Engineer: The target is a Rieske domain-containing protein from Bacteroidota: MFYVTYNMINMKYIKVLPLLILFLSCKKTDNFPEYPVVLEFNITAAAPELAALNSYKEFTKPANINQRLGLGGILIFHTVEDKFYAFDMACPYEVKAETKVHCNNLGVVVCDSCRSQFYVGDGTGFVQKGQSKNPLKKYTVYYDASRGNILVTN

The starting minibinder is: QLRRLRRAIRILFRQLRKLHRELRRARRRQQQQQQQQQQTQQQQQQTQRQIRRLRQEIEELQQQIVQIGRQIIQLRRRLRQQQQQ

The predicted pose of the binder on its target:
Amino acid sequence: MFYVTYNMINMKYIKVLPLLILFLSCKKTDNFPEYPVVLEFNITAAAPELAALNSYKEFTKPANINQRLGLGGILIFHTVEDKFYAFDMACPYEVKAETKVHCNNLGVVVCDSCRSQFYVGDGTGFVQKGQSKNPLKKYTVYYDASRGNILVTN
Amino acid sequence: QLRRLRRAIRILFRQLRKLHRELRRARRRQQQQQQQQQQTQQQQQQTQRQIRRLRQEIEELQQQIVQIGRQIIQLRRRLRQQQQQ
Repeated sequence: MFYVTYNMINMKYIKVLPLLILFLSCKKTDNFPEYPVVLEFNITAAAPELAALNSYKEFTKPANINQRLGLGGILIFHTVEDKFYAFDMACPYEVKAETKVHCNNLGVVVCDSCRSQFYVGDGTGFVQKGQSKNPLKKYTVYYDASRGNILVTN
Repeated sequence: QLRRLRRAIRILFRQLRKLHRELRRARRRQQQQQQQQQQTQQQQQQTQRQIRRLRQEIEELQQQIVQIGRQIIQLRRRLRQQQQQ
């Protein structure tokens, strides 16, 4: 009667197994690690190119000990609506610090490796081409127009 | 002049968001067709043509947004020069 006993024990664990599969299947797949983001500067003094509309700047190396640039660096885009948006430069598909995205003059951002394309001209970072299922990782931007200061944080 | 340009930007961004939504839907259909491996070659070609057309329209709108941004910058420079004279 070993087979009956083993089958009854296995039937108990079979019920738990479908629940584990459901948890794995329903698991949120956003695997972008949360690294600290603290990037503060004056536009005129440190990033005058950001004064123009449809402009951008890529921050990949901390300028001082207080700067934190997330996983792959920070891309800041100055939209035609006079708003600033910030995104992590690590490709959200590759999710590696060394696999970066780069912006062009249209506000299209392209991954060096998988060639996924994202749009930042409207501040969304949504995918418009390629394999990525996730948009660019986006961070909060505080803009003080009276002083020309930007603070990027998460 | 600035009001007209800002209004044109809002209209173009509304159109661009609409095209991006349509593109996302077409891409999801394409993914579903590939996963099911049941679609005819004609259906796959039709979806690919739709995606190409949407990408072209998106790029054209993005180029128009860039051009309006250049017009705004040029207008701001002229206004500063008039204030300095």

Analyst: All structures and outcomes here are computed, not measured.

Engineer: Take H20Q+I65Q. On the binder's first helix, His20 packs on target Tyr119 and hydrogen-bonds to Gln128. On the second, Ile65 meets target Val80. How does this variant compare?

Analyst: It is predicted to bind more weakly, with no reliable pose. Both swaps bring in a polar amide, which may suit Tyr119 and Val80 poorly. The starting design remains the template.

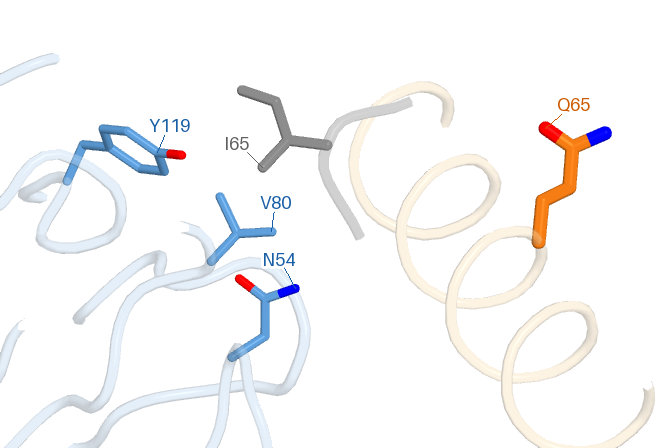
I65Q overlaid on the earlier pose near target Val80 and Tyr119, with the old side chain gray, the new one orange and target residues blue. In every panel, a dashed line is a polar contact in that particular model; the text goes by what most predictions agree on, which may be fewer bonds.

Engineer: In F13I+L16V+R27M, binder Phe13 starts against target Val80, Glu81, Gly121 and Asp122, Leu16 against Tyr119, and Arg27 bonded to the Gly130 backbone. Does it gain binding?

Analyst: No, it loses predicted binding, and its placement is uncertain. Shrinking neighboring hydrophobic residues while removing a hydrogen bond may leave the first helix too little grip.

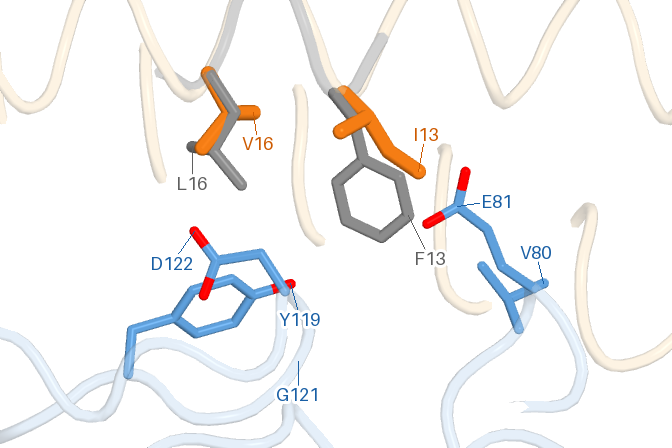
F13I and L16V overlaid on the earlier pose near target Val80, Glu81 and Tyr119.

Engineer: F13W+L16I changes that same hydrophobic pair facing target Val80 and Tyr119. Is it worth pursuing?

Analyst: No, it is expected to bind worse, again without a dependable pose. Both variants put a beta-branched residue at binder position 16, so leucine may fit Tyr119 better, though tryptophan's bulk could also matter.

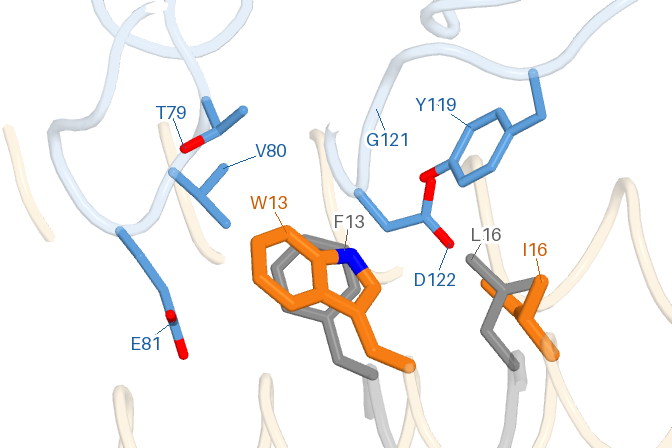
F13W and L16I beside target Val80, Glu81 and Tyr119.

Engineer: What about H20M+Q31D+Q63I? Binder His20 contacts target Tyr119 and Gln128, Gln31 has no stable partner, and Gln63 rests on Leu106.

Analyst: It is predicted to bind more tightly and becomes the template. Met20 packs on target Phe126, Asp31 forms a salt bridge with Lys133, and Ile63 covers Leu106. Binder Arg24 also reaches Phe126, while Arg27 adds Val127 and the Ser132 backbone. Better matching of nonpolar surfaces and charges probably helps, but the credit can't be divided.

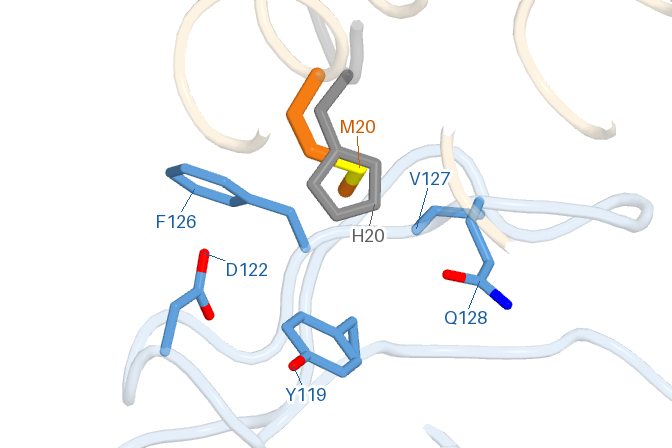
H20M among target Tyr119, Phe126 and Gln128.

Engineer: Is L23F+Q62D a gain? Binder Leu23 lies against target Gln128, and Gln62 hydrogen-bonds to that residue while packing on Tyr119.

Analyst: No, predicted binding drops sharply, and no convincing pose emerges. Aspartate is shorter, charged and lacks glutamine's donor group, while phenylalanine may crowd Gln128.

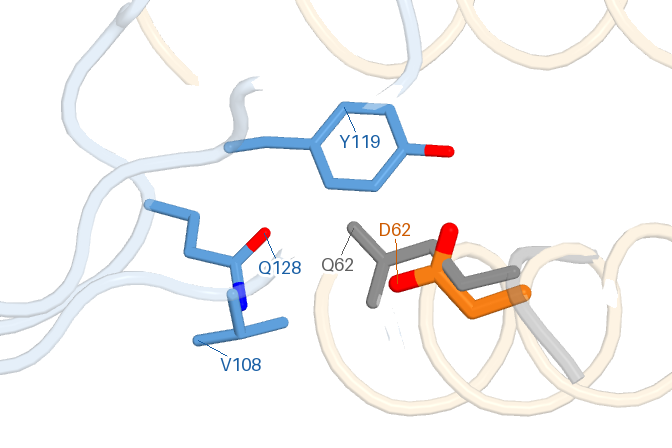
Q62D overlaid on the earlier pose near target Tyr119 and Gln128.

Engineer: Consider R55Q+V66A. Binder Arg55 bonds to the target's Gln128 backbone and leans on Lys129, while Val66 packs on Leu106. Worth pursuing?

Analyst: Not for binding, which is predicted to be about unchanged, so the template stays. Gln55 keeps the backbone bond, Ala66 only grazes Leu106, and binder Arg27 leaves Val127. Removing a positive charge beside Lys129 might offset the lost packing.

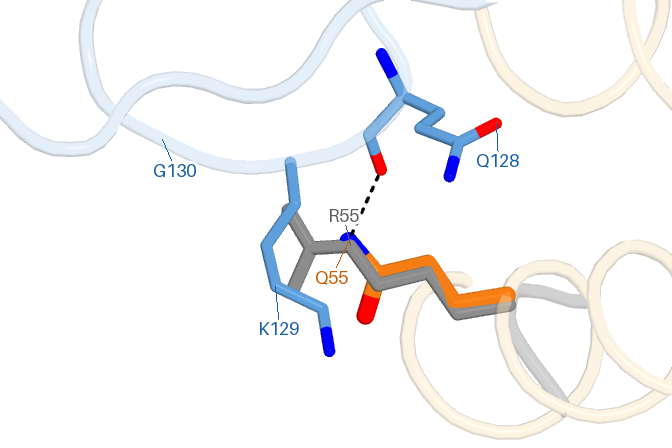
R55Q beside target Gln128 and Lys129.

Engineer: How does I9V+R27M compare? Binder Ile9 touches target Val80 and Glu81. Arg27 packs on Val127 and bonds to the Gly130 and Ser132 backbones, close to Lys133.

Analyst: It binds more tightly in the model and is carried forward. Val9 keeps Val80, while Met27 just brushes Val127 and Gln128. Lost contacts don't explain a gain, but relieving repulsion from Lys133 might.

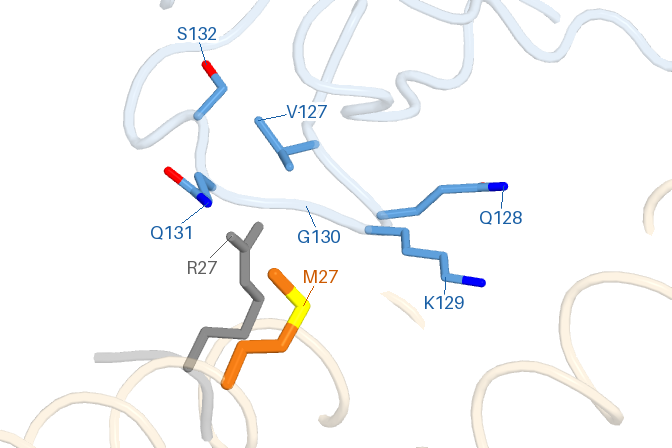
R27M near target Val127, Gly130 and Ser132.

Engineer: In F13I+R24H, binder Phe13 still spans target Val80, Glu81, Gly121 and Asp122, and Arg24 sits on Phe126. Is that a gain?

Analyst: Yes, it gains predicted binding and becomes the template. Ile13 keeps only Glu81. His24 stays on Phe126 and hydrogen-bonds to the Val127 backbone, and binder Arg17 now forms a salt bridge and backbone bond with Asp122. The smaller Ile13 may make room for that. F13I and R27M both appeared in an earlier losing variant, so their companions and template seem to matter.

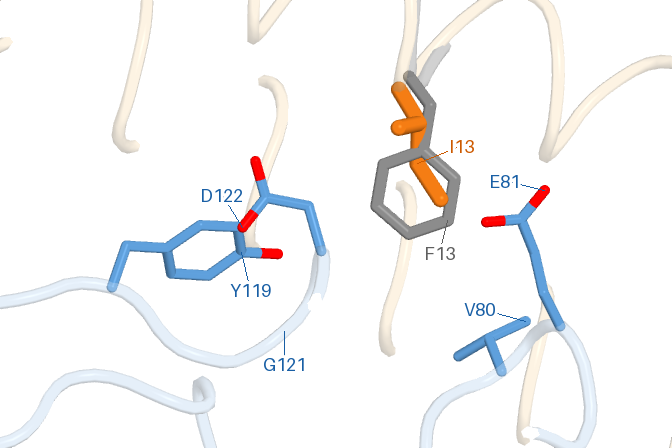
F13I near target Val80, Glu81 and Asp122.

Engineer: Is R55Y+V66L worth pursuing? Binder Arg55 contacts target Lys129 and the Gln128 backbone, and Val66 contacts Leu106.

Analyst: No, it is computed to bind worse. Tyr55 packs on Lys129 but gives up the backbone bond. Leu66 adds target Asn54, and binder Met20 reaches Tyr119. The extra packing may not repay the lost bond, or leucine may fit awkwardly.

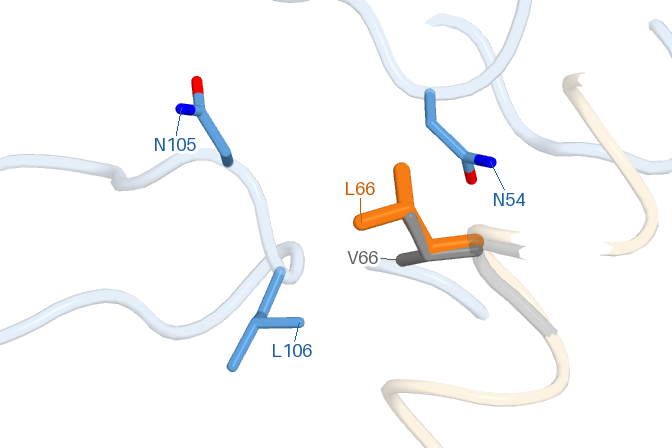
V66L beside target Asn54 and Leu106.

Engineer: And R55D+I73N? It replaces the same binder arginine by target Gln128 and Lys129, along with Ile73, which packs on Leu53.

Analyst: It is predicted to bind about as the template does and isn't kept. Asp55 hardly reaches Gln128. Asn73 packs on target Ala52 and Leu53 and bonds to the Leu53 backbone. Binder Met20 gains Tyr119, and the Ile65 backbone bonds to target Asn54. These additions may balance the loss at position 55.

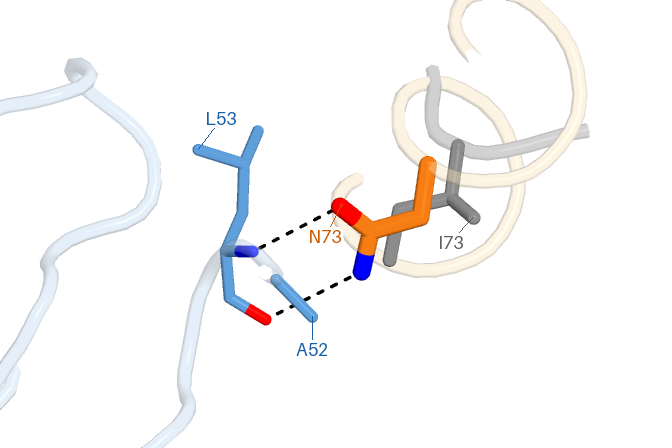
I73N beside target Ala52 and Leu53.

Engineer: With I13L+L23F+D31E, the old binder residues meet target Glu81, Gln128 and Lys133 respectively. Does it gain binding?

Analyst: No, the predicted loss is large. Each new residue keeps its partner, but binder Arg17 lets go of target Asp122, which may be the cost. L23F has now featured in two heavy losses, making it suspect, though never isolated.

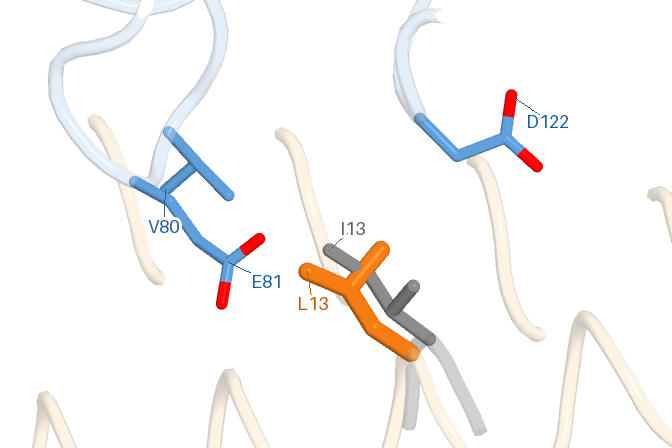
I13L near target Glu81 and Asp122.

Engineer: Should R17K+I58Q+E59A be pursued? Binder Arg17 holds target Asp122 by both side chain and backbone, while Ile58 and Glu59 only skim Gln128 and Leu106.

Analyst: No, it is expected to bind far worse. Gln58 packs on Gln128 and hydrogen-bonds to it, but Ala59 has no lasting contact and Lys17 scarcely meets Asp122. Lysine keeps the charge yet probably can't reproduce the bonding of arginine's broad guanidinium group.

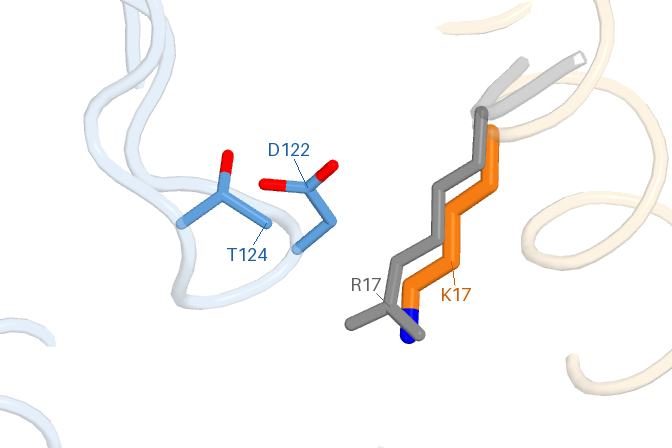
R17K near target Asp122 and Thr124.

Engineer: How does I63L+I65V compare? Binder Ile63 covers target Leu106, and Ile65 covers Val80.

Analyst: It is predicted to bind more weakly. Val65 still meets Val80, but Leu63 largely slips off Leu106. Side-chain shape seems to matter here as well as hydrophobicity.

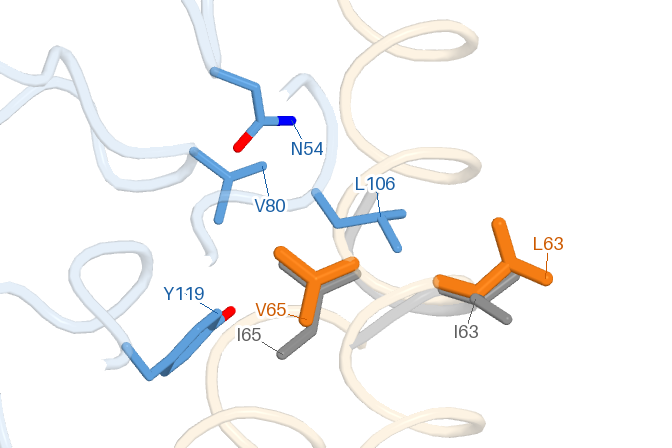
I65V and I63L near target Val80 and Leu106.

Engineer: Next is R3A+Q37G+R55Q. Binder Arg3, in the first helix, and Gln37, in the loop, have no consistent target partners. Arg55 contacts target Lys129 and the Gln128 backbone. Is this a gain?

Analyst: Yes, a large predicted gain, making it the template. Gln55 keeps the backbone bond without a positive charge beside Lys129, while Ala3 and Gly37 make no stable contact. Contacts don't explain so large a change, and R55Q was neutral when paired with V66A. Alanine might favor the helix and glycine ease the turn.

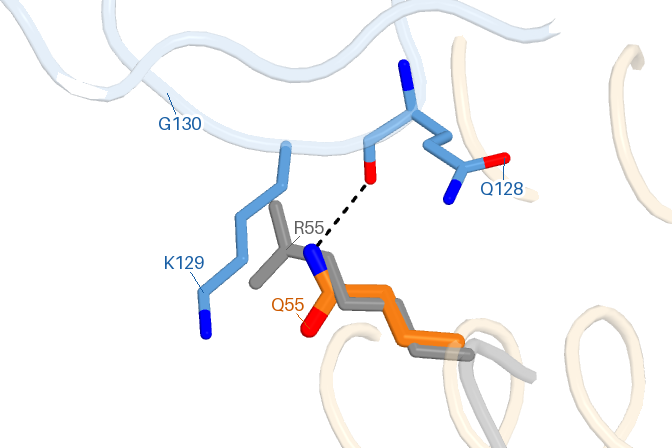
R55Q near target Gln128, Lys129 and Gly130.

Engineer: Is I72W+I73F worth pursuing? Both binder isoleucines pack on target Leu53.

Analyst: No, modelled binding is worse. Both rings contact Leu53 and Trp72 adds Asp82, but binder Val9 loses Glu81. The bulk may shift how the helices sit.

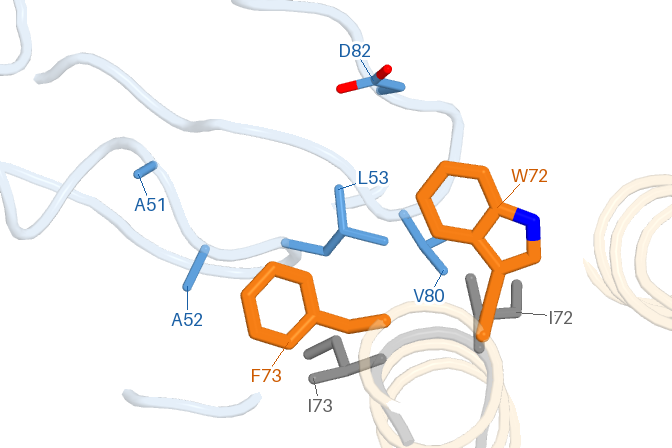
I72W and I73F near target Leu53 and Asp82.

Engineer: What about I58E+E59D+R76V? Binder Ile58 and Glu59 lightly touch target Gln128 and Leu106, and Arg76 forms a salt bridge with Asp82.

Analyst: It is predicted to bind far more weakly, with no trustworthy pose. Valine can't keep the salt bridge, and aspartate tends to weaken helices. Positions 58 and 59 also changed in an earlier large loss, so they may matter despite their light contacts.

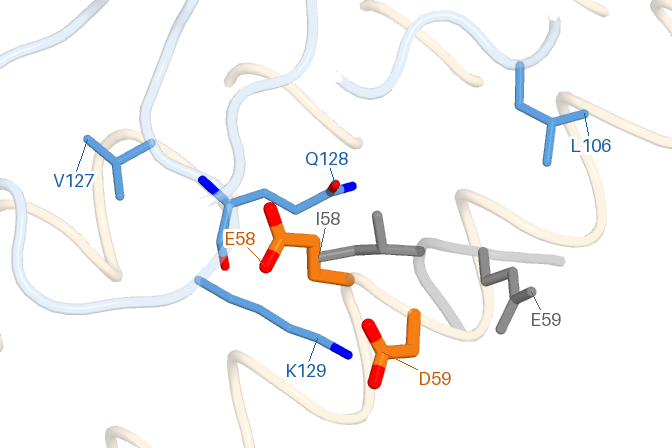
I58E and E59D near target Leu106 and Gln128.

Engineer: Which design comes out best?

Analyst: The one carrying R3A+I9V+F13I+H20M+R24H+R27M+Q31D+Q37G+R55Q+Q63I. It has a confidently modelled interface and far better predicted binding than the start. Its sequence is: QLARLRRAVRILIRQLRKLMRELHRAMRRQDQQQQQGQQTQQQQQQTQRQIRRLQQEIEELQIQIVQIGRQIIQLRRRLRQQQQQ

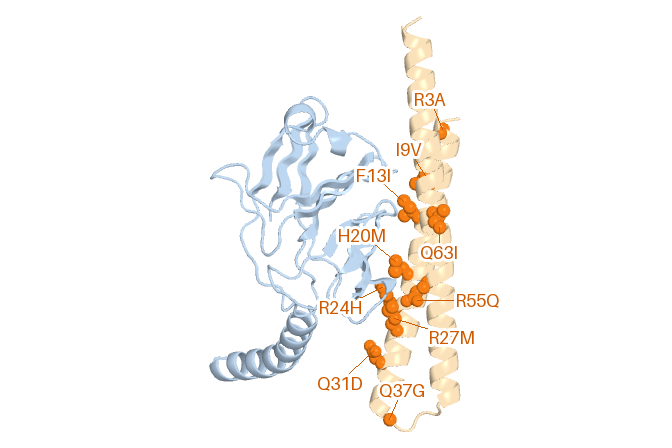
The final complex, with the target pale blue, the binder pale orange and side chains that differ from the start as orange spheres.

Engineer: So what does this target want from a binder?

Analyst: The predictions favor mostly aliphatic packing along both helices. On the first, binder Val9 and Ile13 meet target Val80 and Glu81, Leu16 meets Tyr119, and Met20 and Leu23 cover Phe126 and Gln128. On the second, Ile63 and Val66 meet target Leu106, Ile65 meets Val80, and Ile72 and Ile73 meet Leu53, although asparagine appears tolerable at 73.

They also favor well-placed polar partners. Binder Arg17 and Arg76 pair with target Asp122 and Asp82, and binder Asp31 with target Lys133. Binder His24 bonds to the target's Val127 backbone, and Gln55 and Gln62 to its Gln128. Neutral residues at binder positions 27 and 55 seem to suit the nearby target lysines.

The predictions argue against beta-branching at binder position 16, aromatic bulk at 23, 72 and 73, aspartate at 62, and disturbing the arginine salt bridges or positions 58 and 59. Since every variant combines swaps, each single-position preference is an inference.